Redesigning a minibinder for a bacterial DUF3347 protein

The target, a bacterial DUF3347 domain-containing protein: MKTYLITLLALFLSTVNIQAQKEKEHGHDDHLSILISEYMDFKNALVTDDFEKAQKHISNFSEEVKSNNEMNEHKEHQKKHEMHHAKMLAAVEVATASKNIEELRNSLEGITLELVKAVENQGYDKSALYVQFCPMANDGKGGKWMSDKEKIQNPYFGQKMHKCGATVREINE

The starting design, a 66-residue minibinder: SREERIAKIASEIENNLEGERKLLDRLEDAIEKGASEDEIIDQRAKLAFAFGFAGDLIEELEEALQ

The site consists mostly of loops, in target segments Phe133 to Lys141 and Gln159 to Ala166. Two binder helices lie against it, the first contributing positions between 8 and 26, the second between 46 and 60. Residues numbered above 66 are always the target's, and the others mentioned are the binder's. All structures and binding effects here are predictions, not measurements. Each mutant is compared with its parent, the best design so far.

1. What does Phe49Tyr do on the second helix? It is predicted to be beneficial, and the mutant becomes the parent. The ring still rests on the target's Pro135 and Gly165, now also touches Met136, and gains a hydroxyl. A new hydrogen bond to the Gly165 backbone plausibly contributes to the improvement.

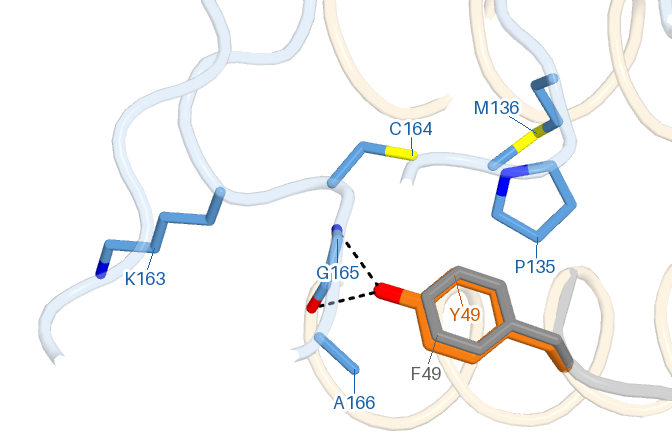
Phe49Tyr, with the old side chain in gray, the new one in orange, and target residues including Pro135, Met136 and Gly165 in blue. The close-ups each come from a single predicted structure, whose polar contacts are dashed; the text goes by what most predictions agree on, which may be fewer bonds.

2. How do Lys22Asn and Tyr49Gln fare together? Computed binding goes down sharply. In the parent, Lys22 forms a salt bridge with Asp139 and Tyr49 covers Pro135 and Met136. The mutant cannot be placed reliably, but losing both a charge pair and a ring is a likely cause.

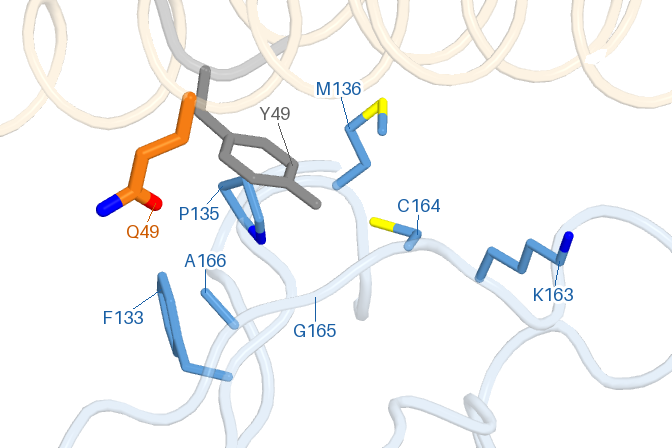
Tyr49Gln beside the target's Pro135, Met136 and Gly165.

3. What about Tyr49Phe with Phe53Leu? This mutant ranks worse. It gives up the hydroxyl that bonded to Gly165, along with the ring lying against Met136, Met161, Lys163 and Cys164. Its binding geometry is uncertain, and either loss could matter.

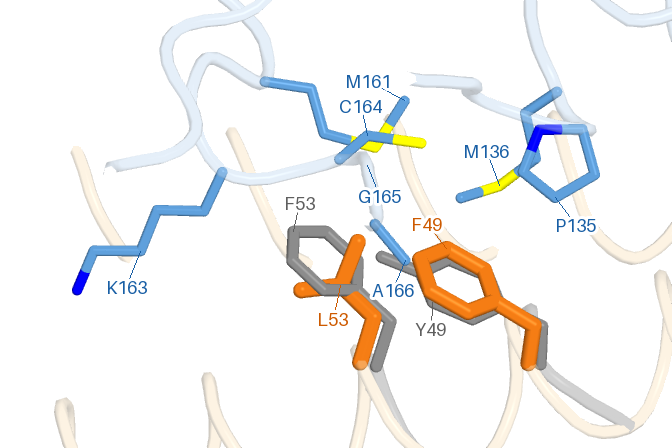
Tyr49Phe and Phe53Leu with the target's Pro135, Met161, Cys164 and Gly165.

4. Where does Glu12Asp plus Tyr49His land? It scores far below the parent, with no dependable model of the complex. Aspartate may be too short to reproduce the contacts of Glu12 with Met161 and His162, while histidine offers Pro135 a smaller, more polar ring.

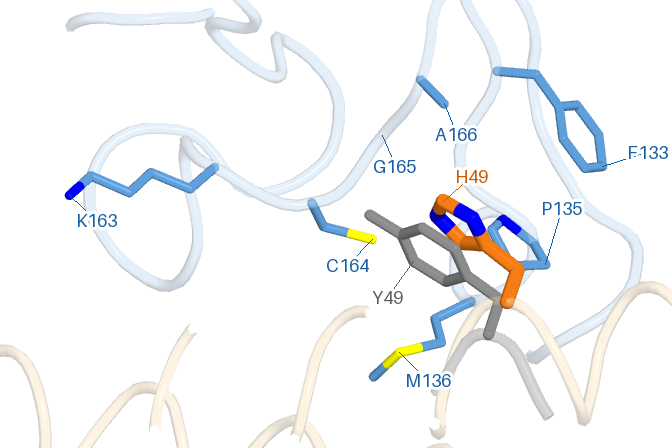
Tyr49His near the target's Pro135, Met136 and Gly165.

5. What happens with Asn15Leu and Tyr49Phe? Computed binding goes up, and both are carried forward. Leu15 trades a hydrogen bond to the Lys160 backbone for packing against Lys160, while staying on Met161. The bonds from position 49 to Gly165 and from Glu12 to His162 disappear. Since Phe49 is the original residue, Asn15Leu alone accounts for the gain over the start, probably because leucine suits methionine and the hydrocarbon stem of lysine.

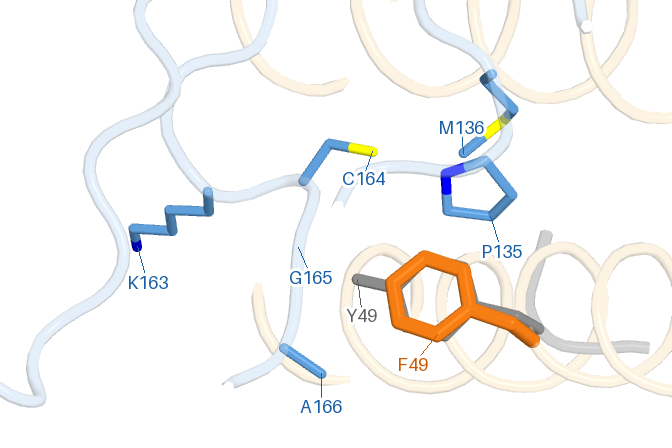
Tyr49Phe alongside the target's Pro135, Cys164 and Gly165.

6. How does Arg26Glu with Phe49Leu compare? It is far inferior by the score, and its placement is unresolved. Arg26 donated hydrogen bonds to the backbone of Asp139 and Gly140, which a charged glutamate cannot do, and Asp139 may repel the new acid. Leucine also removes the flat ring from Pro135 and Gly165.

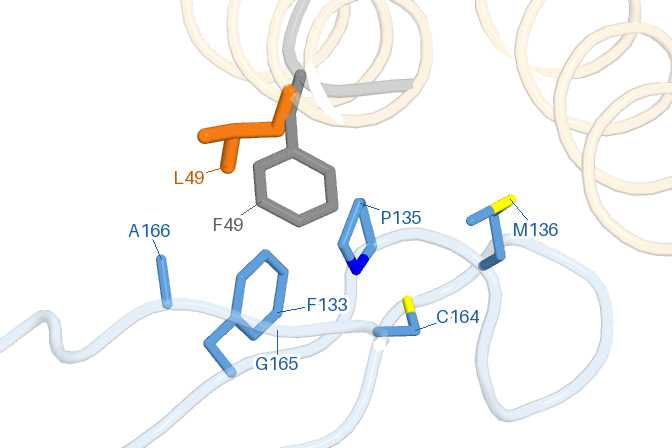
Phe49Leu with the target's Pro135, Cys164 and Gly165.

7. What comes of Lys8His and Arg26Tyr? The pair ranks better and gives the next parent. His8 retains the hydrogen bond to the Gln159 backbone and adds contact with Lys160. Tyr26 loses the bond to Gly140, but still bonds to the Asp139 backbone and lies over Gly140 and Lys141. Shedding positive charge near target lysines may help, though the two effects cannot be separated.

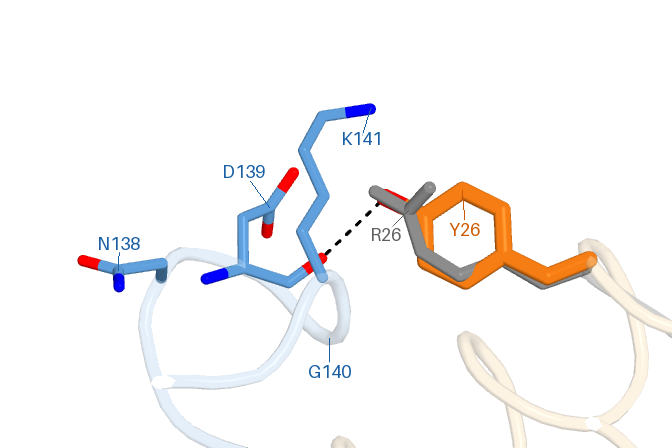
Arg26Tyr next to the target's Asp139, Gly140 and Lys141.

8. What is the effect of Asn16Asp with Phe53Leu? The combination is predicted to be deleterious. Leu53 reaches only Cys164, whereas phenylalanine also spanned Met161 and Lys163. Asp16 stays against Met136 but puts a charge beside that nonpolar side chain, so both may carry a cost.

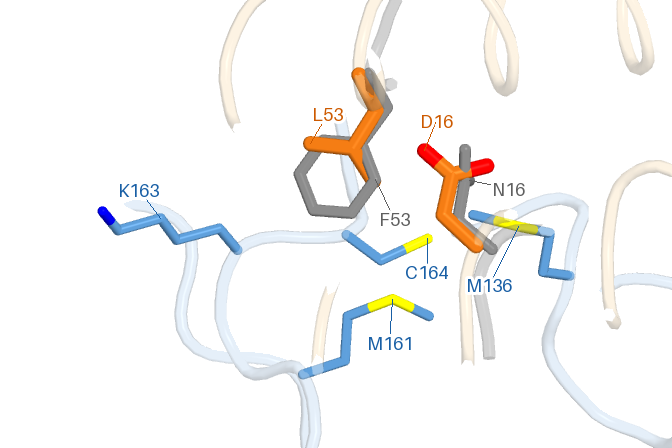
Phe53Leu and Asn16Asp among the target's Met136, Met161, Lys163 and Cys164.

9. And Glu12Asp together with Ala50Met? Computed binding drops steeply, despite new contacts. Asp12 adds a hydrogen bond to the Met161 backbone, and Met50 extends beyond Met136 to Pro135 and Cys164. However, Asn16 and Phe49 both lose touch with Met136, suggesting that the bulkier residue at 50 disturbs its neighbors.

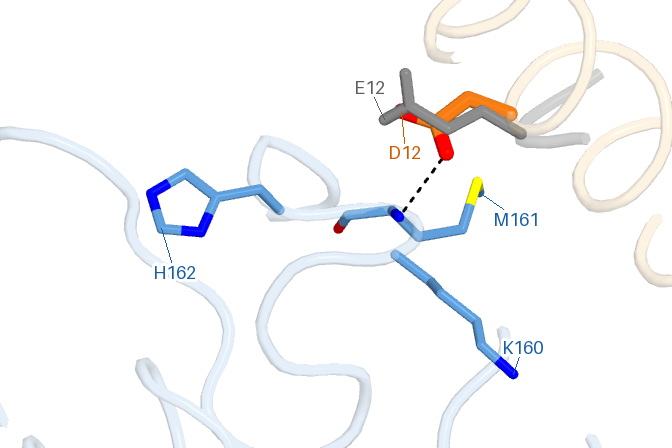
Glu12Asp beside the target's Lys160, Met161 and His162.

10. How do His8Phe and Leu15Ile perform? They score below the parent. Phe8 touches Gln159 and Lys160, but cannot make histidine's hydrogen bond. Ile15 keeps leucine's partners and adds Phe157. The missing bond or isoleucine's different branching could be responsible.

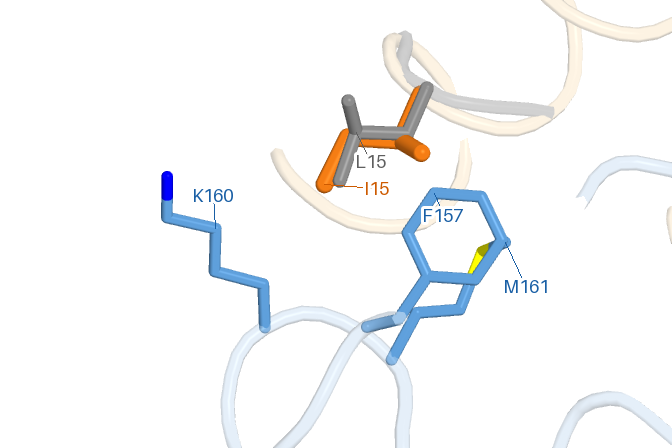
Leu15Ile with the target's Phe157, Lys160 and Met161.

11. What if Glu12Asp is paired with Lys22Arg? The mutant ranks far worse, although both charges are preserved. No trustworthy structure shows what becomes of the packing of position 12 on Met161 or the salt bridge to Asp139. Side-chain length and shape may matter at one or both positions.

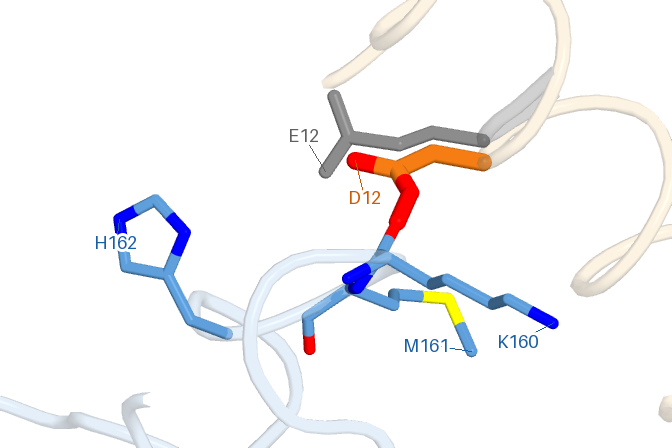
Glu12Asp near target residues Lys160, Met161 and His162.

12. What do Leu23Asn and Lys46Val bring? They are predicted to be strongly deleterious. Asn23 exchanges leucine's packing on Pro135 and Gly140 for hydrogen bonds to their backbones, and Val46 stays on Phe133 and Pro135. Meanwhile, Phe49 and Ala50 come away from Met136. The new polar bonds may not repay the lost nonpolar contact.

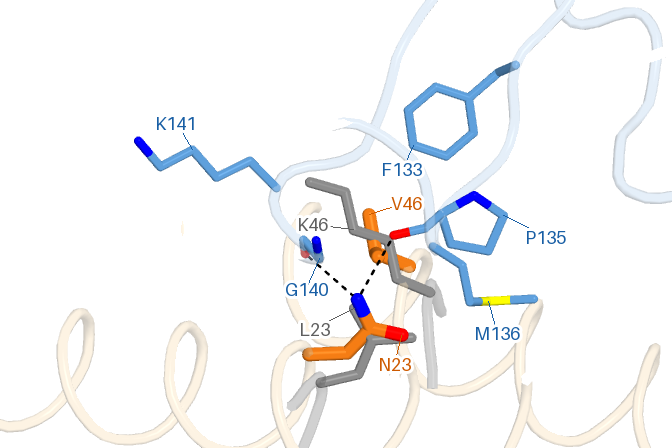
Leu23Asn and Lys46Val with the target's Phe133, Pro135 and Gly140.

13. How does Leu15Glu with Phe49Tyr turn out? It falls far below the parent. Tyr49 bonds to the Gly165 backbone again, but Glu15 sits against Phe157 and Met161, and neither it nor His8 touches Lys160. Because tyrosine was favorable earlier, a charge in this nonpolar spot is the likelier problem, though it is not tested alone.

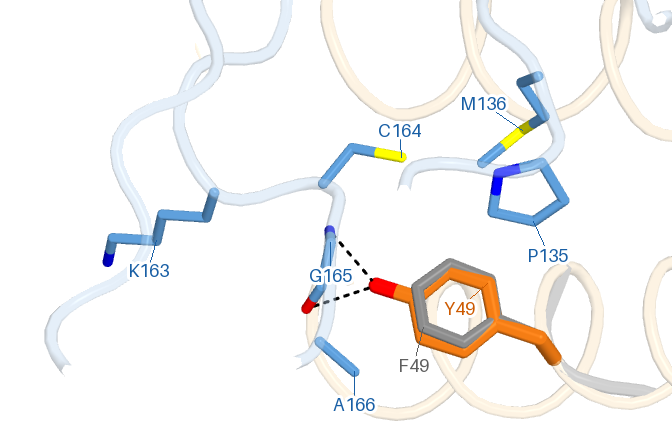
Phe49Tyr by the target's Pro135, Met136 and Gly165.

14. What follows from Lys22Arg and Leu23Pro? Computed binding goes down a long way, and no clear arrangement emerges. The parent uses these neighbors to engage Asp139, Pro135 and Gly140. Proline lacks a backbone amide hydrogen and may distort the first helix, while arginine's share is unknown.

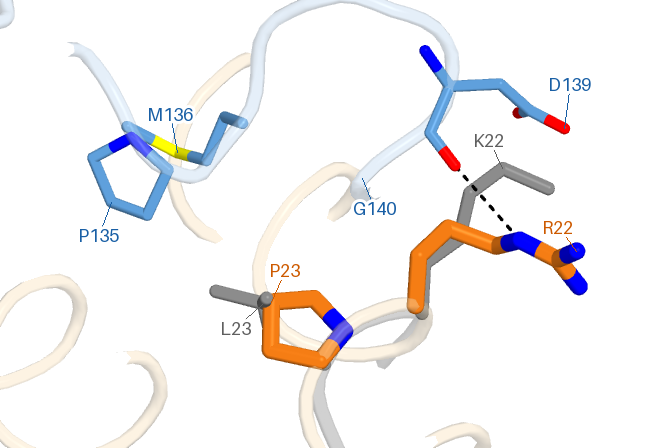
Lys22Arg and Leu23Pro near the target's Pro135, Asp139 and Gly140.

15. Where do Gln43Trp and Lys46Asn leave the design? It is superior by the score, so both are kept. Gln43 had no consistent partner on the target, and Trp43 only grazes Gly140 and Lys141. Asn46 meets Phe133 and Pro135, as lysine did. These contacts do not really explain the gain.

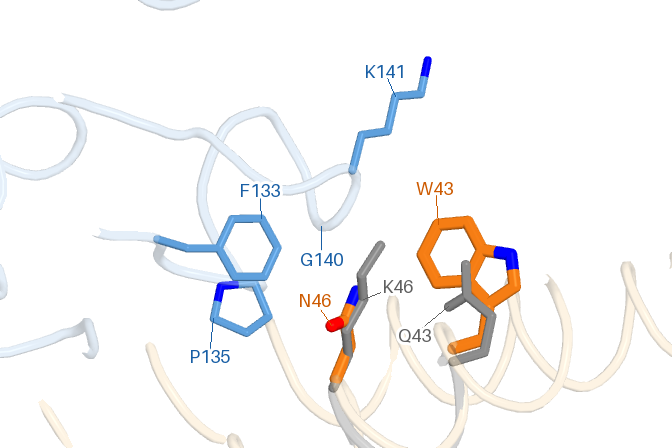
Lys46Asn and Gln43Trp with the target's Phe133, Pro135, Gly140 and Lys141.

16. What about Glu12Ala alongside Leu23Phe? The result ranks much worse. Ala12 still touches Met161, and Phe23 adds Pro135 and Met136 to leucine's contact with Gly140. Yet His8 loses its hold on Gln159 and Lys160, and Asn46 leaves Phe133, hinting that the altered side-chain sizes shift how the binder sits.

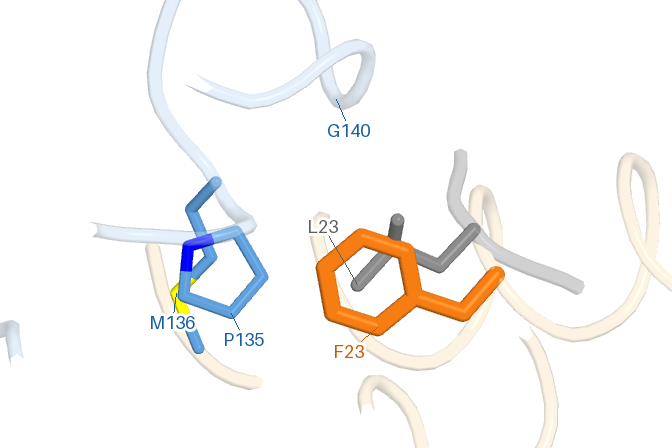
Leu23Phe beside the target's Pro135, Met136 and Gly140.

17. How do Tyr26Leu and Phe49Val compare with the parent? They are markedly inferior by the score. The complex is too uncertain to read, but leucine cannot supply tyrosine's hydrogen bond to Asp139, and valine is probably too small to span Pro135, Met136, Cys164 and Gly165.

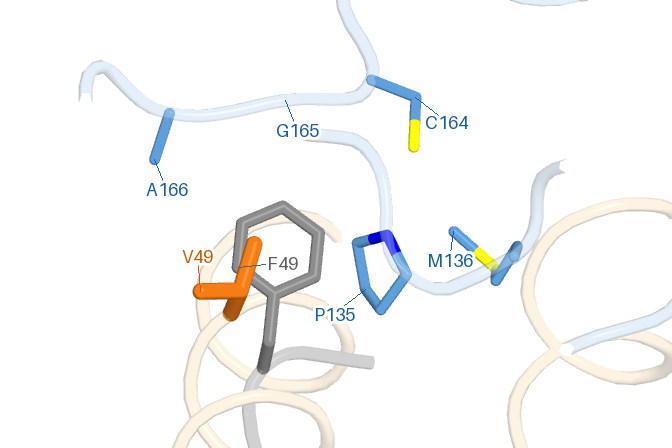
Phe49Val with the target's Pro135, Met136, Cys164 and Gly165.

The best design is mutant 15, which carries Lys8His, Asn15Leu, Arg26Tyr, Gln43Trp and Lys46Asn. It ranks far better than the start, and its interface is predicted with confidence.

Its sequence: SREERIAHIASEIELNLEGERKLLDYLEDAIEKGASEDEIIDWRANLAFAFGFAGDLIEELEEALQ

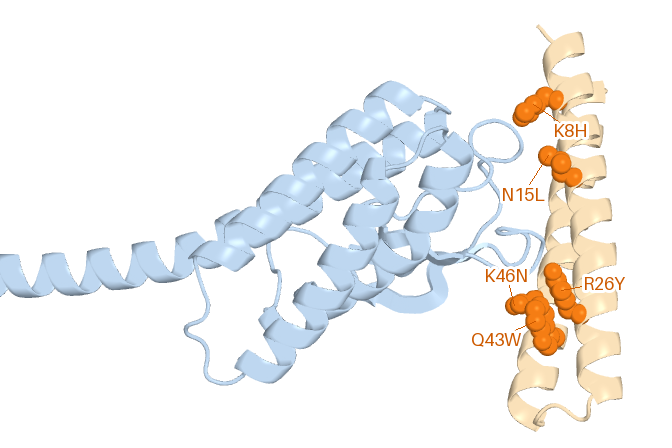
The final complex, with the target in pale blue, the binder in pale orange, and side chains that differ from the start as orange spheres.

The predictions favor a binder that covers the target's nonpolar loop surfaces and hydrogen bonds to nearby backbone. At the center, that means phenylalanine or tyrosine at 49 over Pro135 and Gly165, phenylalanine at 53 across Met161 and Cys164, and small Ala50 and neutral Asn16 against Met136. Leucine at 15, on Lys160 and Met161, is the one retained replacement whose benefit is isolated.

Around this center, the favored design has hydrogen-bonding rings at 8 and 26, glutamate at 12, leucine at 23, and salt bridges from Lys22 to Asp139 and from the unvaried Glu60 to Lys163. Trp43 and Asn46 are favored as a pair. The predictions argue against shortening 12, replacing 22 or 23, enlarging 50, shrinking 49 or 53, and putting acids at 15, 16 or 26, although each of these warnings rests on paired replacements.